# Substitutions in an antibody Fv directed at a Spo0E like sporulation regulatory protein

The target is the Spo0E like sporulation regulatory protein of Tepidibacter formicigenes.

Target sequence: MFESKQLNHILKSLDYSISSLENDLIKYEDYFSNEEIMQILDQLNEYKNIHLKIEWLITNKELQQFLE

Starting Fv, numbered sequentially along each chain: VH: QVQLVQSGAEVKKPGASVKVSCKASGYKSKLLTISWVRQAPGQGIEWMGWILIINGMTNYAQKVQGRVTMTTDRSTSTAYMDLRSLRSDDTAVYYCARGREKFWLVDTGDEPMDVWGQGTTVTVSS VL: DVVMTQSPLSLPVTLGQPASISCRSSQSLLDSNGSTSLNWFQQRPGQSPRRLIYKISNRSSGVPDRFSGSGSGTDFTLKISRVEAEDVGFYYCMQDTYDYSTFGGGTKVEIK

The two are predicted to dock like this:
Amino acid sequence: MFESKQLNHILKSLDYSISSLENDLIKYEDYFSNEEIMQILDQLNEYKNIHLKIEWLITNKELQQFLE
Amino acid sequence: QVQLVQSGAEVKKPGASVKVSCKASGYKSKLLTISWVRQAPGQGIEWMGWILIINGMTNYAQKVQGRVTMTTDRSTSTAYMDLRSLRSDDTAVYYCARGREKFWLVDTGDEPMDVWGQGTTVTVSS
Amino acid sequence: DVVMTQSPLSLPVTLGQPASISCRSSQSLLDSNGSTSLNWFQQRPGQSPRRLIYKISNRSSGVPDRFSGSGSGTDFTLKISRVEAEDVGFYYCMQDTYDYSTFGGGTKVEIK
């Protein structure tokens, strides 16, 4: 089980990956095919879903510690 | 140069459906969204949802969820809003408006609803 | 869902005088990239809405200098420094910070 510090490091890594892909769409939109854009959008959605799940894990960990 | 042209006025009976079209011209971005709003007579503006043109992803307002379907036809650069099970309080002018998908972490510079269609009056009466 | 509350609902003004419209949100409009998507729209009688201001204070192309926006957090203001006859109509604030949009109830500006 990851500690809260480790979970926050994972969130920062996801932020970098998300911002990198979002920047690619802005900078290189004209060079991507429609299929490539849709693949990038799918990857972004997966990263965002993971990000939300990790936020939920951090919140539950903090709540559990408070109740103890 | 960017224009949104909507289909003409519709008169419907309660229980029917209406499908409003919004044809876009002068596009420069593949990441465009089309938002739909409505304005009942003498009332303010109510957001109904948006659709991302390239992949058809949607988000609907809670008030119309279950009754609305938004679709696109990329070959004609046209967005559609289909509202089912019409009631008299669905009488309104329906607008489409353009925007680009708002990224989660990066500011795209694009801003919501910078271009509007001319509106489509939908009247629901017995 | 975020609720947007405008005041006043009706604003009679004298030509050449300033006008001020308030918009409050039920929660912060600050997004994850530090930006605030609070926008102002004008709807002249018989016309489609037109965007005046985006991101609190940025004027859209072709919008006169007499329009300005300000605010932060949950409190926002649209100002017209000197009202002209063409400014008659309805004004709406709108948030697009979240993945849905919410409009304020509108403010009618009319010449007294």

All structures and outcomes here are computed predictions, and none has been confirmed by experiment.

## The heavy-chain loops around Ile26 and Met38

The first trial combines VH T108N with VL I56V, and predicted affinity rises. VH Asn108, in CDR-H3, rests against the target's Ile26 as threonine did, while VL position 56 makes no lasting contact with either side chain. VH Leu31 also gains a contact with the target's Leu41, so the benefit may be indirect, and neither substitution can be credited alone. Both enter the working design. (Throughout, residues without a VH or VL label belong to the target.)

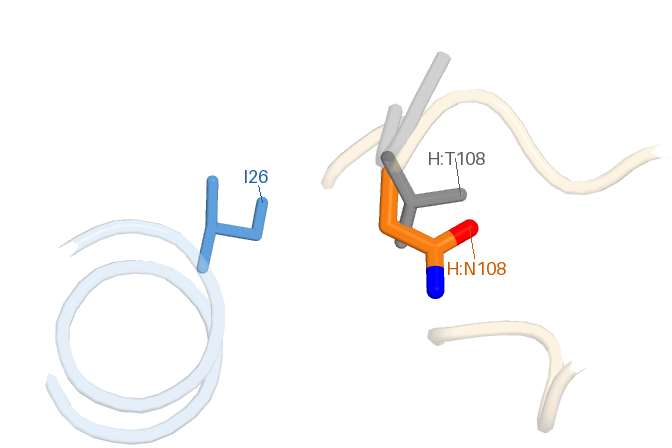
VH T108N beside Ile26, with the old side chain in gray, the new one in orange and the target in blue. Here and below, any dashes link polar atoms that lie close in one sampled model; a bond that most other predictions lack is treated as absent in the text.

With VH K30S, N55L and L105T, predicted binding is greatly reduced. In the working design, VH Lys30 lies against Glu29 and Ile37, bonds to Glu29 through its own backbone and hydrogen-bonds to the backbone of Phe32. VH Asn55 touches Met38, and VH Leu105 covers Asp15 and Ile18. The variant cannot be placed reliably, perhaps because serine and threonine are too short to maintain those contacts.

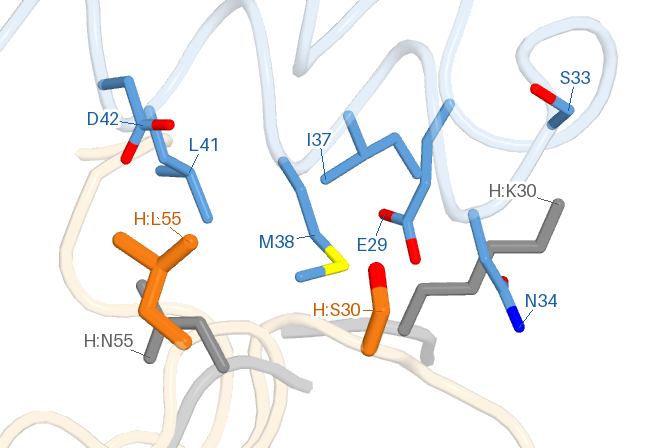
VH K30S and N55L, laid onto the earlier pose, near Glu29, Asn34, Ile37 and Met38.

VH S29K, N55L and L105Y together have a strongly negative predicted effect. The model again finds no dependable arrangement. Lysine replaces the VH serine that hydrogen-bonds to Glu29, and tyrosine may be too bulky beside Ile18. VH N55L is common to this trial and the previous one, so it could also contribute to both losses.

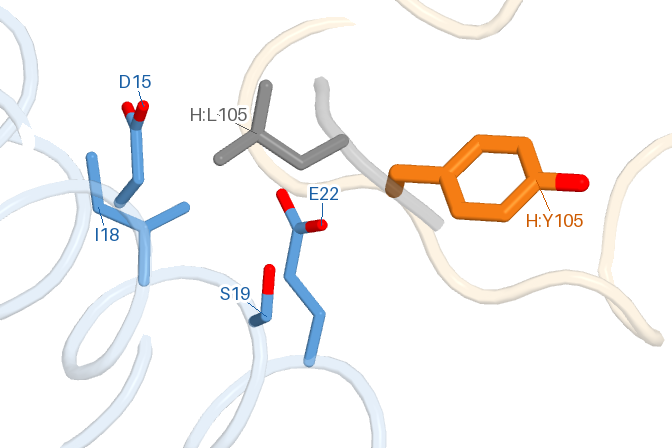
VH L105Y, laid onto the earlier pose, with Asp15, Ile18, Ser19 and Glu22.

Predicted affinity falls steeply when VH N108T and E111L are joined by VL T97N. The restored VH Thr108 still meets Ile26, the other two positions make no steady contact before or after, and VH Leu31 picks up a contact with Glu29. These small differences do not account for the loss.

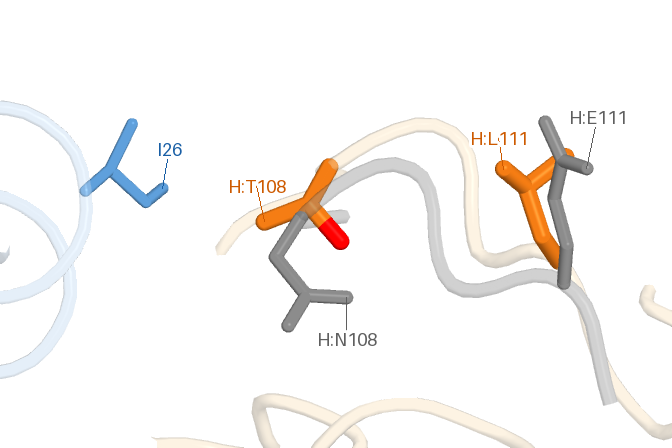
VH N108T and E111L, shown with Ile26.

## CDR-H1 and CDR-H3 along the Glu22 to Glu29 stretch

A variant carrying VH L31W and F103S is far less likely to bind, by the model. Previously VH Leu31 touches Leu41, and VH Phe103 spreads over Glu22, Leu25 and Ile26; afterwards the complex is too uncertain to describe. Serine gives up a broad nonpolar surface and tryptophan may crowd the leucine site, and either could be responsible.

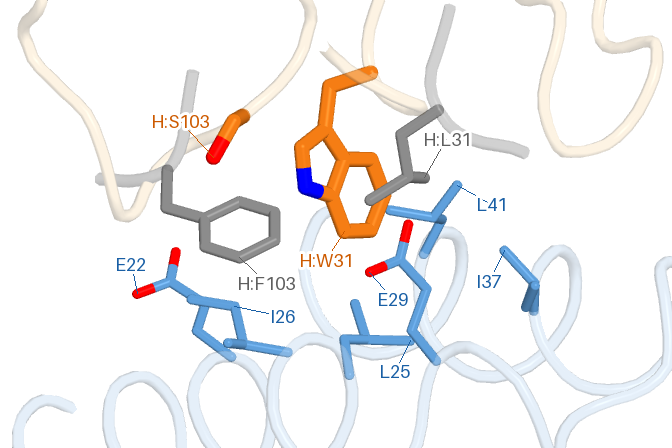
VH L31W and F103S near Glu22, Leu25, Ile26 and Leu41.

The next trial makes VH K30R, F103Y and V106S, and predicted binding is sharply reduced. VH Val106 normally sits among Ser19, Glu22, Asn23 and Ile26, with its backbone bonded to Glu22. Serine would fill less of that space. The other two substitutions keep a positive charge and an aromatic ring, respectively, but with no trustworthy structure their effects are unknown.

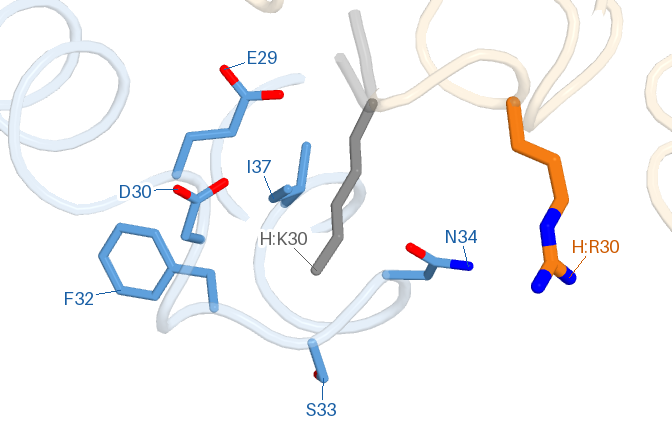
VH K30R, laid onto the earlier pose, near Glu29, Phe32, Asn34 and Ile37.

For VH R100H with N108T, the predicted effect is strongly negative. VH Arg100 forms a salt bridge with Glu29, whereas the shorter, mostly neutral histidine holds no contact. VH Thr108 stays against Ile26. The lost bridge is one possible cause, although this is also the second large drop to include a return to threonine.

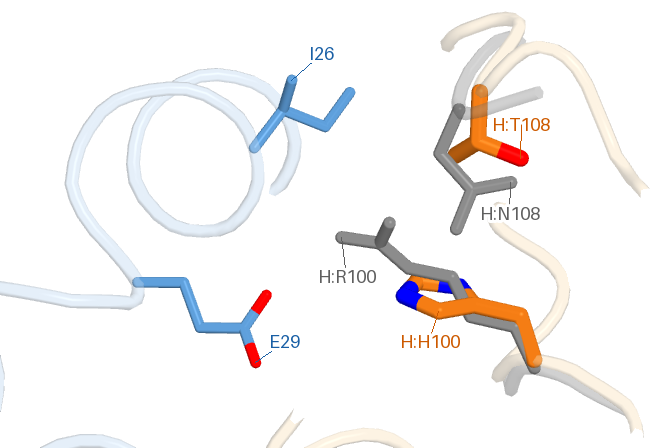
VH N108T and R100H with Ile26 and Glu29.

Pairing VH L31M with V106N makes predicted affinity fall a long way. Neither the earlier contact with Leu41 nor those around Glu22 can be followed, because the model does not settle on a binding mode. Methionine remains hydrophobic, so the polar asparagine beside Ile26 seems the likelier cause, though it is not tested alone.

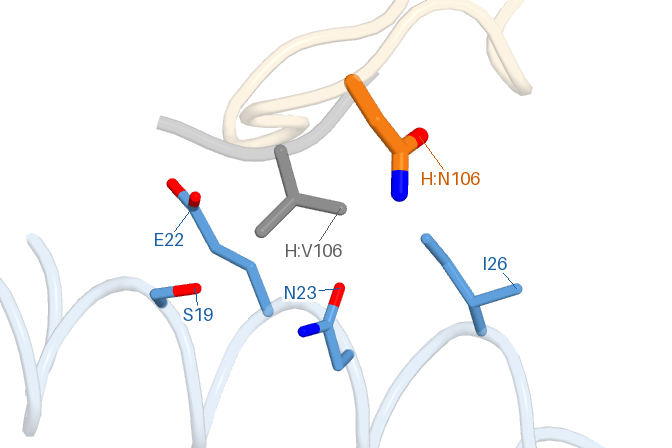
VH V106N among Ser19, Glu22, Asn23 and Ile26.

## The sites at Ile18, Glu22 and Phe32

VH W104F and N108K leave the Fv less likely to bind, by the model. VH Phe104 keeps the tryptophan's contacts with Ile18, Lys48 and His51 and its backbone bond to Glu22, and VH Lys108 still reaches Ile26. However, VH Glu101 now lies close to Glu29. Repulsion between these acids, or the smaller ring, may explain the decline.

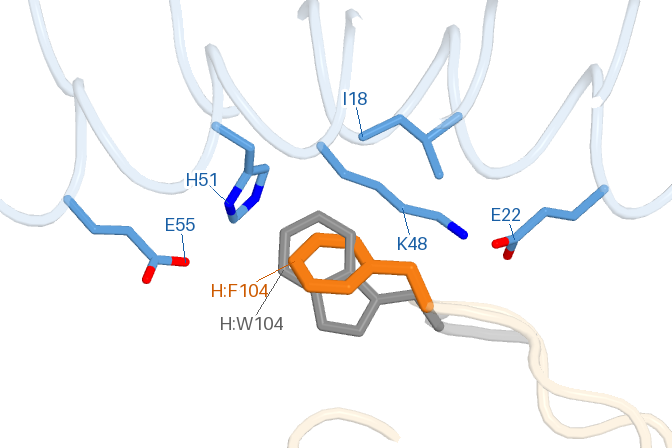
VH W104F with Ile18, Glu22, Lys48 and His51.

Predicted binding is much reduced by VH K30H and V106I, and no credible placement emerges. Histidine lacks the reach and dependable charge that lysine brings to Glu29 and Phe32. Isoleucine adds only one carbon to valine, which could matter if the space between Ser19 and Ile26 is tight, but the two effects cannot be separated.

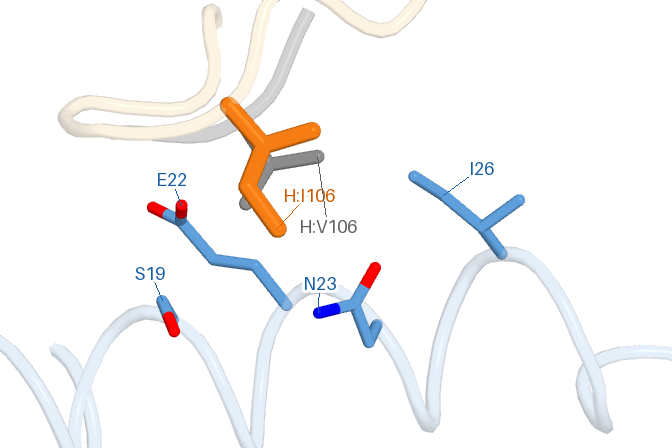
VH V106I beside Ser19, Glu22, Asn23 and Ile26.

With VH S29N and K30Y, predicted affinity falls heavily. VH Asn29 touches Glu29 without the hydrogen bond that serine made. VH Tyr30 only grazes Asn34, giving up the lysine's links to Glu29, Phe32 and Ile37, and VH Ile54 loses its contact with Asn34. The CDR-H1 hydrogen bonds therefore appear to help seat this side of the Fv. The working design remains that of the first trial.

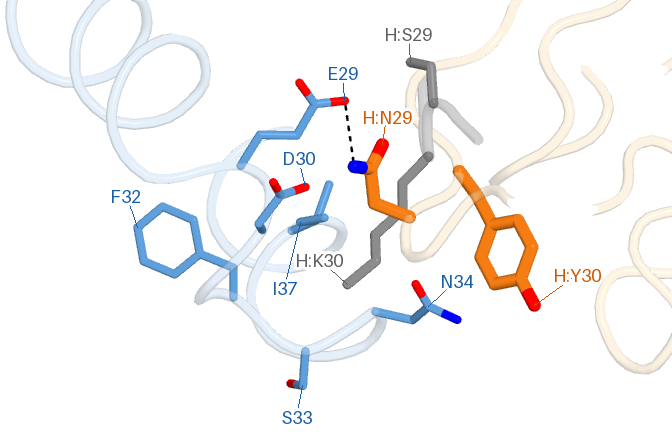
VH K30Y and S29N near Glu29, Phe32, Asn34 and Ile37.

## CDR-L1, CDR-H2 and the flanks of CDR-H3

VH R100H and E111K, together with VL S32R, have a positive predicted effect. The bridge from VH Arg100 to Glu29 disappears, and VH position 111 still makes no steady contact. VL Arg32, in CDR-L1, forms a salt bridge with Glu55, where serine had no lasting partner. That bridge plausibly helps, as may exchanging an acid for a base near this acidic target, but neither is isolated. The VH Arg100 bridge is dispensable in this combination, which adds to the suspicion that threonine contributed to the earlier drop with VH R100H. All three substitutions join the working design.

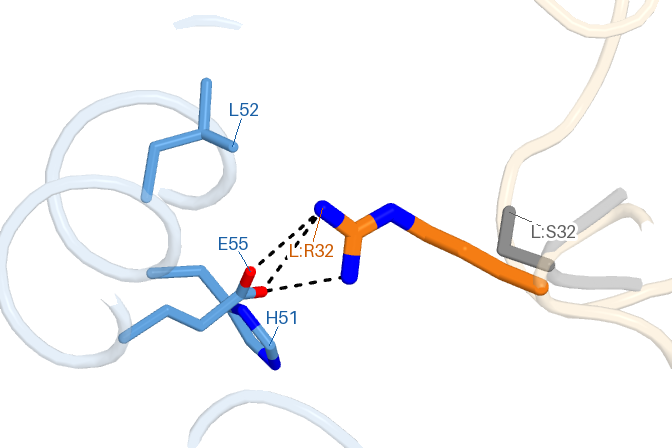
VL S32R with His51, Leu52 and Glu55.

Predicted binding is essentially unchanged by VH M57E and G109E. Neither original residue engages the target steadily; afterwards VH Glu57 just brushes Asn45 and VH Glu109 finds no partner. Negative charge seems tolerable at these peripheral positions, but the pair is not carried forward.

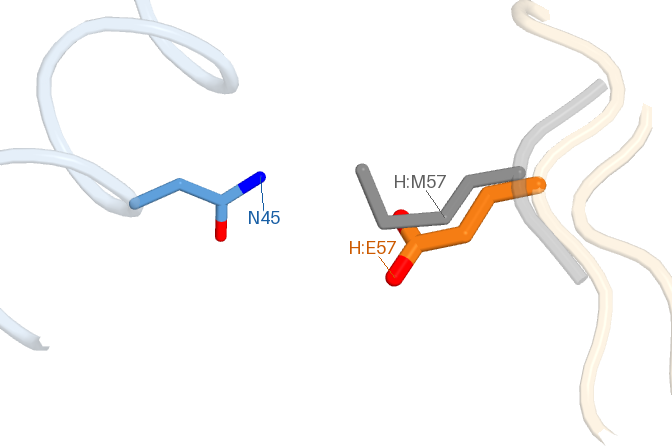
VH M57E next to Asn45.

VH L52D with N108R makes the design much less likely to bind, by the model. Beforehand, VH Leu52 makes glancing contact with Leu41 and VH Asn108 lies on Ile26; the variant's position is unresolved. Aspartate may be costly beside a nonpolar surface or may disturb CDR-H2, and arginine may be too large for its site.

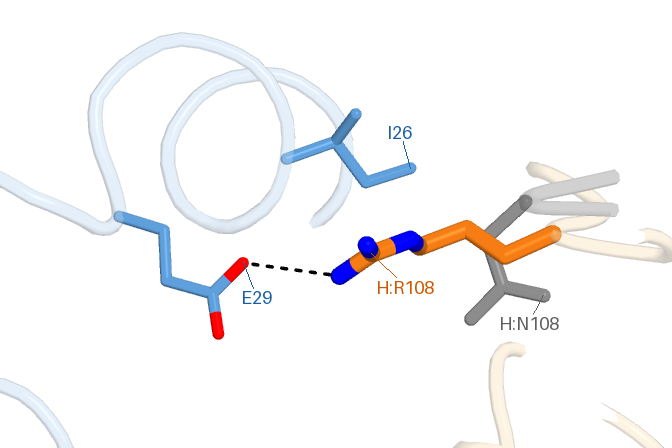
VH N108R with Ile26 and Glu29.

After VH L105M and V106D, predicted affinity falls markedly. The original residues cover the helix from Asp15 to Ile26, and both bond to Glu22 through their backbones. No reliable complex is obtained for the variant. An aspartate beside Glu22 would be expected to repel it, although methionine may share the cost.

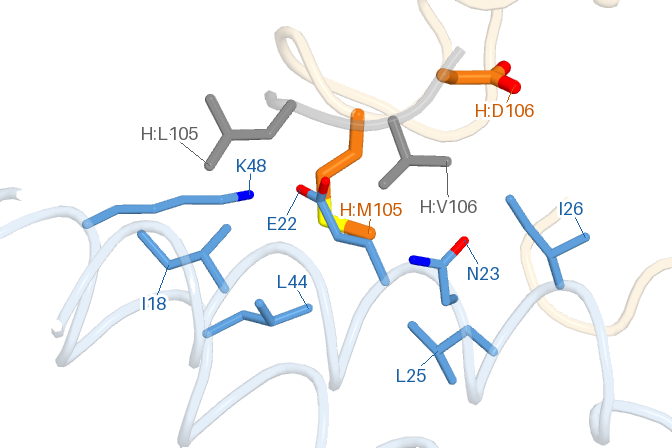
VH L105M and V106D, laid onto the earlier pose, with Ile18, Glu22, Asn23 and Ile26.

## What the target asks of a binder

The best design is that of the twelfth trial, carrying VH R100H, T108N and E111K with VL S32R and I56V. Its predicted binding is greatly improved over the start, and its modelled interface is moderately confident.

Its sequence is: VH: QVQLVQSGAEVKKPGASVKVSCKASGYKSKLLTISWVRQAPGQGIEWMGWILIINGMTNYAQKVQGRVTMTTDRSTSTAYMDLRSLRSDDTAVYYCARGHEKFWLVDNGDKPMDVWGQGTTVTVSS VL: DVVMTQSPLSLPVTLGQPASISCRSSQSLLDRNGSTSLNWFQQRPGQSPRRLIYKVSNRSSGVPDRFSGSGSGTDFTLKISRVEAEDVGFYYCMQDTYDYSTFGGGTKVEIK

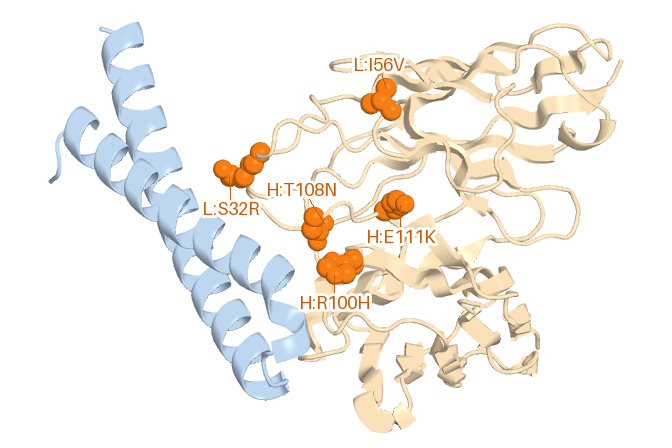
The final complex, with the target in pale blue, the binder in pale orange and the side chains that differ from the start as orange spheres.

The predictions favor a hydrophobic CDR-H3 tip whose backbone, at VH positions 104 to 106, hydrogen-bonds to Glu22. Aromatic VH Phe103 covers Leu25 and Ile26, and the large VH Trp104 meets Ile18, Lys48, His51 and Leu52. Aliphatic VH Leu105 lies on Asp15 and Ile18, with compact VH Val106 between Ser19 and Ile26. Beside them, asparagine is the preferred residue tried at VH position 108.

On one flank, the model favors the small hydroxyl of VH Ser29 and the long, basic VH Lys30 for bonding at Glu29 and Phe32. VH Leu31 rests on Leu25 and Leu41, VH Ile54 on Asn34, Ile37 and Met38, and VH Asn55 on Met38. On the other flank, the best design offers basic VL Arg32 to Glu55.

The predictions argue against replacing VH Lys30 or Val106, even with similar residues, against stripping nonpolar surface from the CDR-H3 tip, and against acids close to Glu22 or Glu29. Because every trial changes several residues, these preferences are inferences from combinations.